Interviewer: The target is a DUF3786 domain-containing protein from Nitrospirota: MLGYNTLMSSGEEKLWQTISALSPEEICSRTGALFDAATGLYTLKSFGKDFFISPKEKRIFSNAGENEFFLKKPGYFFRLSVLGYLSVSKKLMLSGKLINPVNMKSGQLFFRGTHVLPLSGLAQKYDTDRDAFLRKGEEYGAEKAAYGDASVTLHPFPNVPVVLILWLADEEFEARANILFDSSVEDQMPIDVVWSIAMLTVISFV

The starting nanobody, numbered sequentially like the target, is: DVQLQESGGGLVQAGGSLRLSCAASGSKLSQNLVGWWRQAPGKEREFVARIDELGIIELADSVKGRFTISIDSAENTLALQMNRLKPEDTAVYYCFAIDLGRYWGQGTQVTVSS

Co-folded model of the target and the binder:
Amino acid sequence: MLGYNTLMSSGEEKLWQTISALSPEEICSRTGALFDAATGLYTLKSFGKDFFISPKEKRIFSNAGENEFFLKKPGYFFRLSVLGYLSVSKKLMLSGKLINPVNMKSGQLFFRGTHVLPLSGLAQKYDTDRDAFLRKGEEYGAEKAAYGDASVTLHPFPNVPVVLILWLADEEFEARANILFDSSVEDQMPIDVVWSIAMLTVISFV
Amino acid sequence: DVQLQESGGGLVQAGGSLRLSCAASGSKLSQNLVGWWRQAPGKEREFVARIDELGIIELADSVKGRFTISIDSAENTLALQMNRLKPEDTAVYYCFAIDLGRYWGQGTQVTVSS
Repeated sequence: MLGYNTLMSSGEEKLWQTISALSPEEICSRTGALFDAATGLYTLKSFGKDFFISPKEKRIFSNAGENEFFLKKPGYFFRLSVLGYLSVSKKLMLSGKLINPVNMKSGQLFFRGTHVLPLSGLAQKYDTDRDAFLRKGEEYGAEKAAYGDASVTLHPFPNVPVVLILWLADEEFEARANILFDSSVEDQMPIDVVWSIAMLTVISFV
Repeated sequence: DVQLQESGGGLVQAGGSLRLSCAASGSKLSQNLVGWWRQAPGKEREFVARIDELGIIELADSVKGRFTISIDSAENTLALQMNRLKPEDTAVYYCFAIDLGRYWGQGTQVTVSS
């Protein structure tokens, strides 16, 4: 289902239908989104920035021009992630333990082929440039973390902290990147939604 | 806190075999990037073999077909089976792991006599 280009897939259309069938109160309580009954819009924070979601118009938009990047470049994965998160995510207490999504149940099989995360491209972009990596994180409202050679904690969505770790290239190693979630994510949402959020996050840094 | 301890090194005649082992604590080897590097006297440390988080194996060209890398998840040990050893394989072999940090073992000496 996922991996199709920019056209609205049958999967995306089903997610819009799911969101329209759920009460705003139910969605907001699970997701941290706000709902304005007068406009029919949800407001959801993503990477520290506000986005508006109209189930009636099947639109996601922002009032800030700088946020248009997310609607264009990761565009498809941004829409899929927003809709998946609103449709199915649970609000759970964070475990405080990090997990690589490949180590989730079925992750070893899932993160292959068309589901491979483009982490090597992210690593190659930054290579030895720790400061550029950290500045990109700051653009997305990240908190600096203390892993690897550089790391940031991001919030693609309010209840989904994500850690990106960069291992700088040196004489012995090529640059390498990891993406980690809180381990509660296994119970928070299905692996295809986790994958979509991981893709969104990695593409947004490339 | 991650600790890595190599064992299994020694003296072996050319054409012989050795099996190195790396025991880990504080990290599950099967969930992380793990591998082996080696350093011969007076030379730079060089890559030998690795297994990534997906279980994908990479071997240096100089050891392909002769060395095999594997993880015993139950014992949390990383192994390097070295066959058809050559004098140029003589080196200190280091276990490494990339978890939330980059960790190295103390090294184990492999000496291949001609």

How does it sit?

Designer: CDR3 and framework side chains gather around target W167 and F173, CDR2 reaches target R112 and R176, and CDR1 meets target N103. All structures and binding effects here are computed, not measured.

Interviewer: Round one substitutes L to F at position 54 and L to R at 100. The leucines contact target V102 and R112, and Y147 and G148, respectively. Weaker or stronger partner?

Designer: Much weaker, the prediction says. No reliable pose emerges, so neither substitution can be singled out.

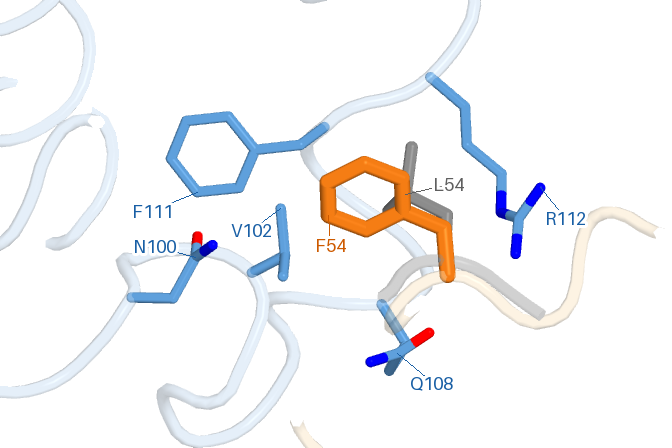
L to F at 54 on the earlier pose, near target V102 and R112, with old side chains gray, new orange and target blue. These views use one predicted model apiece and draw its polar contacts as dashes; the text follows the consensus of the predictions, so the two can differ.

Interviewer: Next, L to D at 100 and R to W at 102. The leucine lies against target Y147; the arginine pairs with target D149 and D170. How would binding shift?

Designer: It would likely weaken sharply. The placement becomes uncertain, perhaps because a nonpolar contact and two salt bridges are sacrificed together.

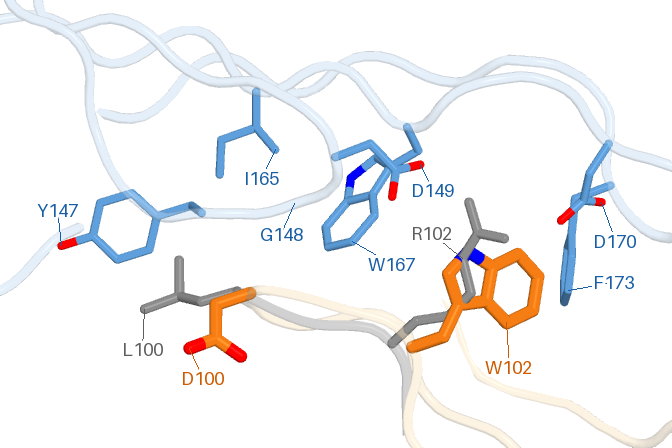
L to D at 100 and R to W at 102 on the earlier pose, near target Y147, D149 and D170.

Interviewer: Take S to R at 30, which has no steady contact, and I to D at 56, which grazes target R112. An improvement?

Designer: Yes, a predicted improvement, and the new incumbent. R30 hydrogen-bonds to target Q108, and D56 forms a salt bridge with target R112. Either added contact could explain it.

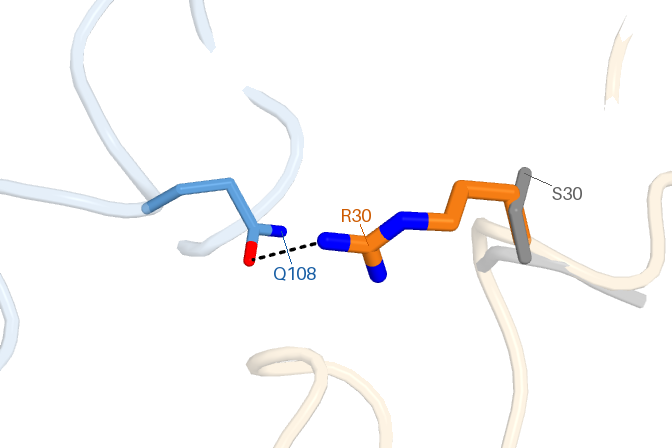
S to R at 30, with target Q108.

Interviewer: Now L to D at 100 alone, replacing the leucine against target Y147. True or false: this favors binding.

Designer: False; it is expected to disfavor binding heavily, with no dependable pose. A carboxylate probably suits this largely nonpolar site poorly.

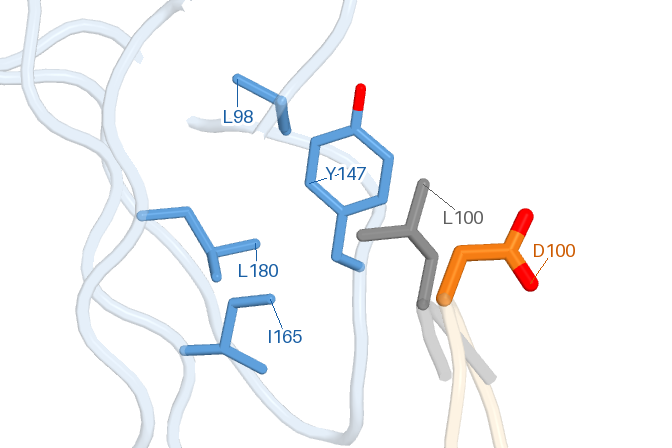
L to D at 100 on the earlier pose, near target L98, Y147, I165 and L180.

Interviewer: Does L to T at 100, at that same contact, favor binding or disfavor it?

Designer: Disfavors it strongly, in the model. Threonine keeps the contact with target Y147 and the backbone bond to G148, but binder R30 and R50 lose bonds. Leucine's larger hydrophobic side chain may seat the loop better.

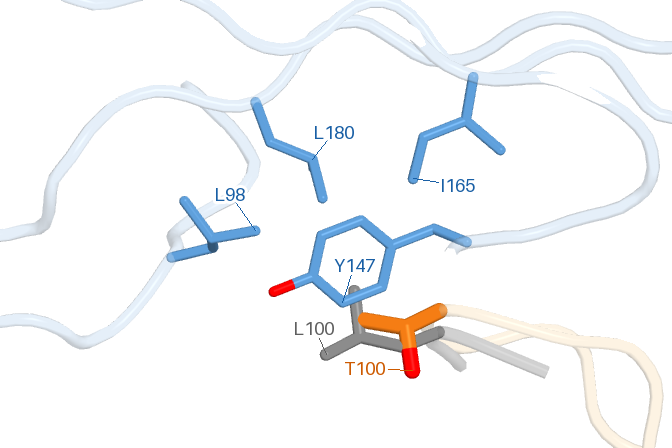
L to T at 100, among target L98, Y147, I165 and L180.

Interviewer: Rank G to Q at 101 against the incumbent, whose glycine just brushes target W167.

Designer: The variant is predicted stronger and takes over. Glutamine rests on target Y147 and hydrogen-bonds to the backbone at A146 and G148. Its amide seems to anchor CDR3 where glycine has no side chain to offer.

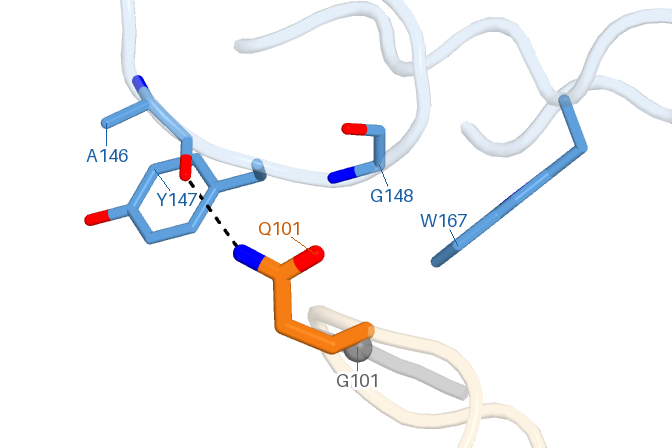
G to Q at 101, with target A146, Y147 and G148.

Interviewer: Now K to I at 28, L to V at 29, R to N at 30 and Q to L at 31. The first two lack steady contacts; the others bond to target Q108 and N103, respectively. Weaker or stronger?

Designer: Stronger, by prediction, so all are kept. N30 bonds to the target backbone at L98 and N100 and nestles against I99 and L180. I28 finds no partner, while V29 and L31 touch only lightly. Binder N32 gains target W167 and R176, though binder E53 loses its bonds to R176 and N178. The loop apparently reseats, with credit undivided.

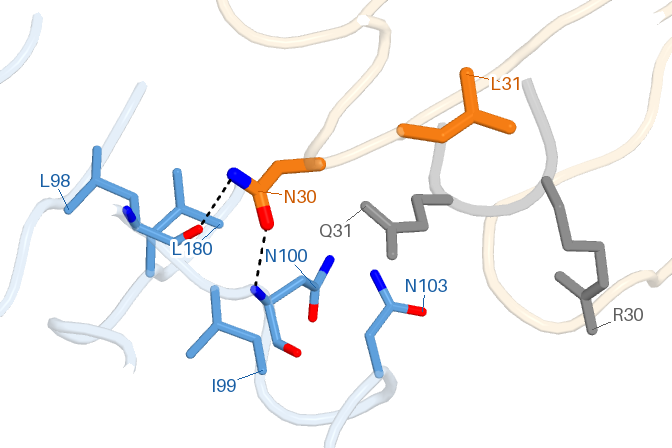
R to N at 30 and Q to L at 31, old binder overlaid on the new pose, near target L98, N100 and N103.

Interviewer: Consider R to G at 50 and Q to M at 101. The arginine pairs with target E174, near the like-charged R176; the glutamine bonds to target backbone. How would binding shift?

Designer: It would likely weaken greatly. The salt bridge goes, and methionine keeps target Y147 but cannot replace the amide's hydrogen bonds. Binder N30 loses two backbone bonds too. Any of these may contribute.

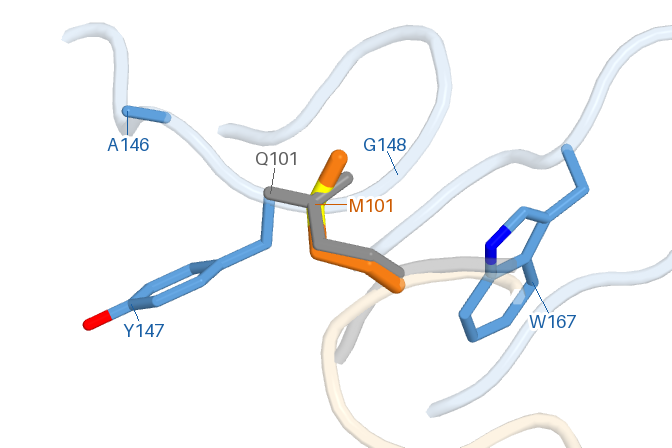
Q to M at 101, with target A146, Y147 and G148.

Interviewer: What of L to I at 31, which skims target N100 and N178, and D to Y at 56, which pairs with target R112? An improvement?

Designer: Yes, a modelled improvement, and both carry forward. Y56 hydrogen-bonds to target R112, so a negative charge seems unnecessary there. I31 hardly touches, but binder V29 and N32 gain bonds to target N103 and A177, perhaps through better loop seating.

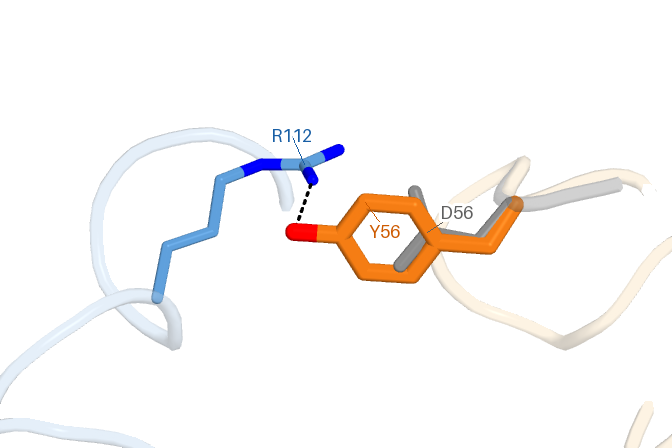
D to Y at 56, with target R112.

Interviewer: Next, N to S at 32 and L to Y at 33. The asparagine contacts target W167, R176 and A177; the leucine, F173 and R176. True or false: this favors binding.

Designer: False; predicted binding falls steeply. S32 bonds to target R176 and N178 but loses W167 and A177, while Y33 loses F173. Poorer coverage of the aromatic patch is a plausible cause.

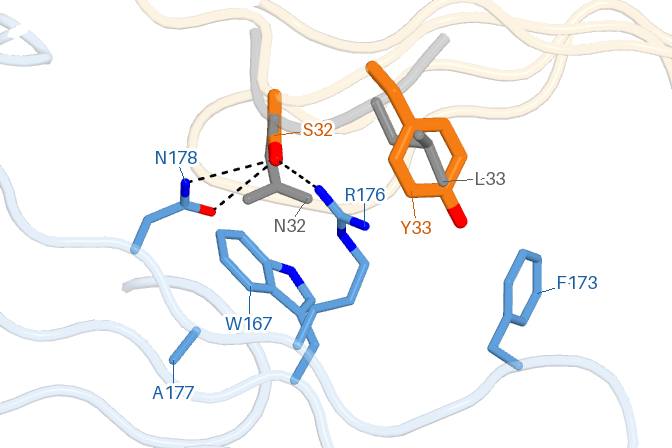
N to S at 32 and L to Y at 33, near target W167, F173 and R176.

Interviewer: Take V to S at 29, whose backbone bonds to target N103, with N to R at 32, against target W167 and R176. Favorable or unfavorable?

Designer: Very unfavorable, as computed. S29 keeps its bond. R32 retains target A177 but leaves W167 and puts positive charge beside R176, so repulsion may contribute.

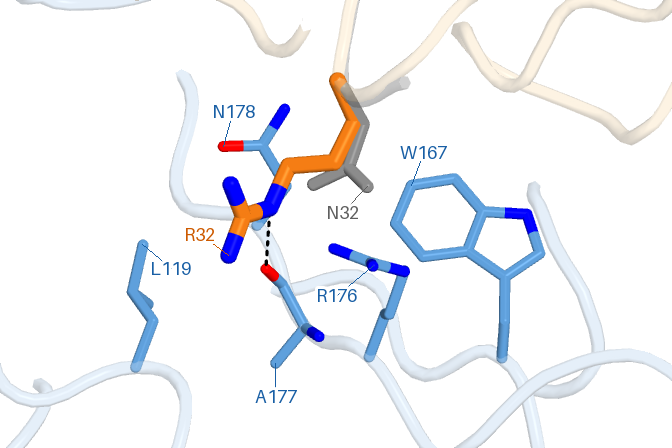
N to R at 32, near target W167, R176 and A177.

Interviewer: Rank this against the incumbent: I to T at 31, N to D at 32, L to I at 33 and F to L at 96. The isoleucine grazes target N100, the asparagine holds W167, R176 and A177, and the other two touch F173.

Designer: The incumbent is predicted far stronger. T31 has no steady contact, D32 bonds only to target N178, and I33 loses F173, though L96 keeps it. Binder V29 and N30 shed bonds too, suggesting CDR1 slips.

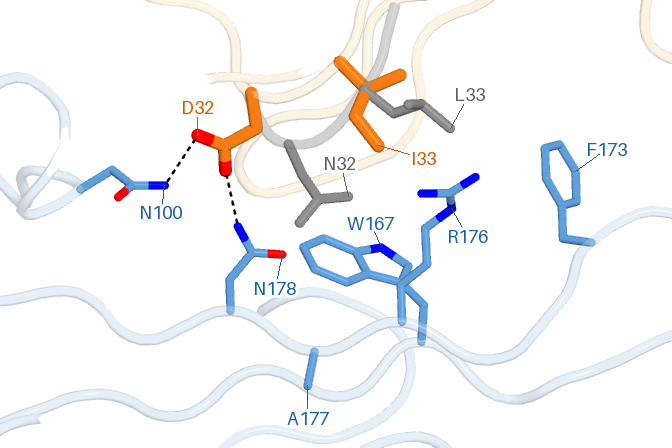
N to D at 32 and L to I at 33, near target F173, R176 and N178.

Interviewer: Now I to K at 28, V to L at 29, Y to I at 56 and E to T at 58. Only the valine and tyrosine have steady partners, target N103 and R112. Weaker or stronger?

Designer: Much weaker, the model suggests. None of the new residues holds the target, and binder N30 loses its bonds to the target backbone. Binder I31 picks up target N103, apparently too little compensation.

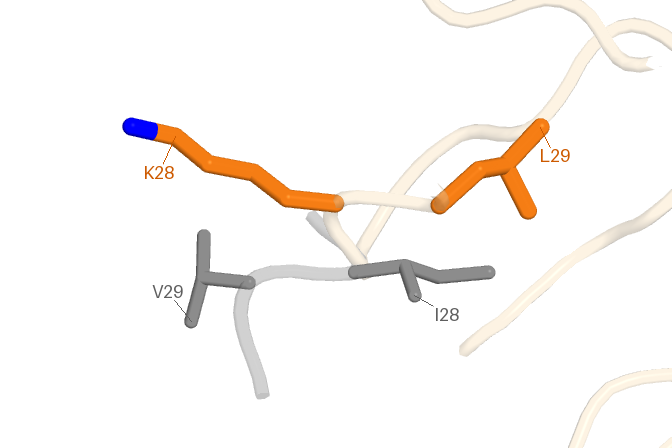
V to L at 29 and I to K at 28, old binder overlaid on the new pose, with no target residue close enough to draw.

Interviewer: How would binding shift with V to L at 29 and Q to G at 101? The valine bonds to target N103, the glutamine to A146 and G148.

Designer: It would likely weaken markedly. L29 keeps its backbone bond, while G101 merely brushes target W167. Losing glutamine is the likelier cause, since adding it alone helped.

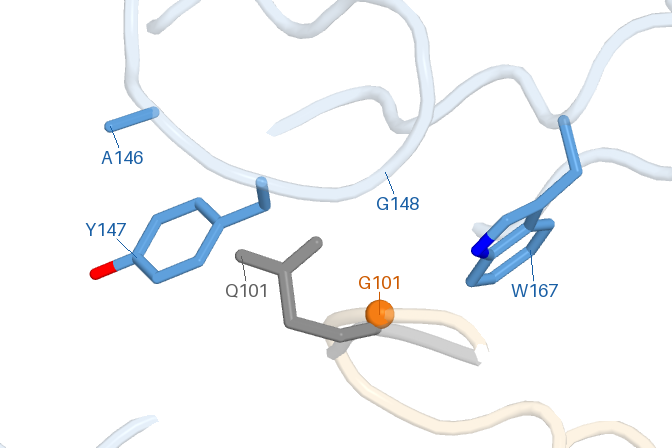
Q to G at 101, near target A146, Y147 and G148.

Interviewer: Take D to I at 99, which grazes target W167, and R to L at 102, which contacts target D149, W167, L168 and D170. An improvement?

Designer: No, a large predicted regression, without a trustworthy pose. Leucine cannot form arginine's salt bridges, a plausible cause, though position 102 never changes alone.

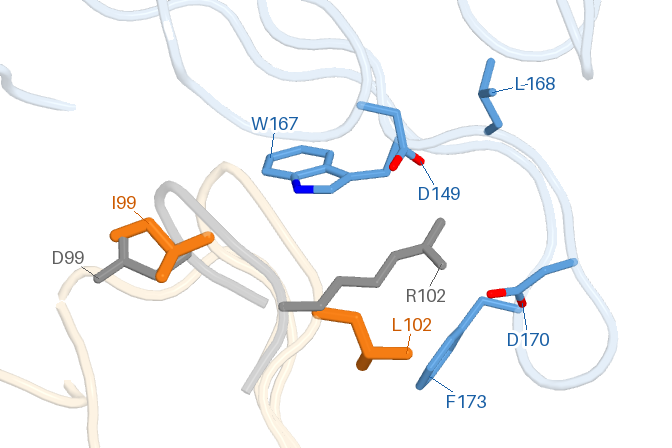
D to I at 99 and R to L at 102 on the earlier pose, near target D149, W167 and D170.

Interviewer: Which design comes out best?

Designer: Round nine's, predicted far better than the start, with a confidently modelled interface. It carries I28, V29, N30, I31, Y56 and Q101: DVQLQESGGGLVQAGGSLRLSCAASGSIVNINLVGWWRQAPGKEREFVARIDELGYIELADSVKGRFTISIDSAENTLALQMNRLKPEDTAVYYCFAIDLQRYWGQGTQVTVSS

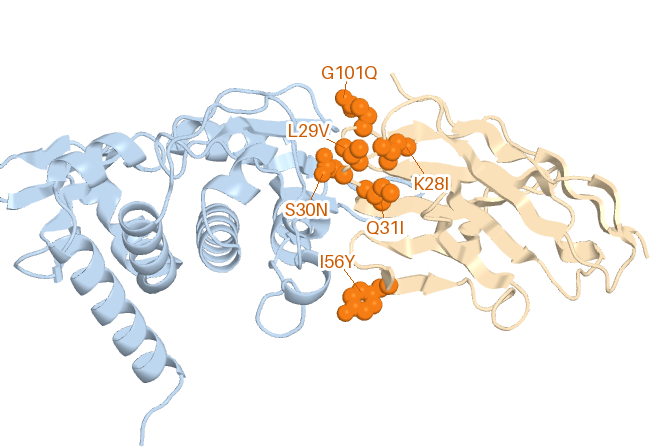
The final complex, target pale blue and binder pale orange, with changed side chains as orange spheres.

Interviewer: What does this target want?

Designer: The predictions favor leucine at binder position 100 and glutamine at 101, both against target Y147; these have the cleanest evidence. Grouped substitutions point to arginines at 102 and 50 facing target acids, asparagines at 30 and 32 bonding to target backbone, and a polar partner for target R112 at 56. Binder L33, F96, I98 and W104 supply hydrophobic cover for target F173. The predictions discourage small polar or charged residues at 100, giving up the amides at 32 and 101, and removing the charge at 102.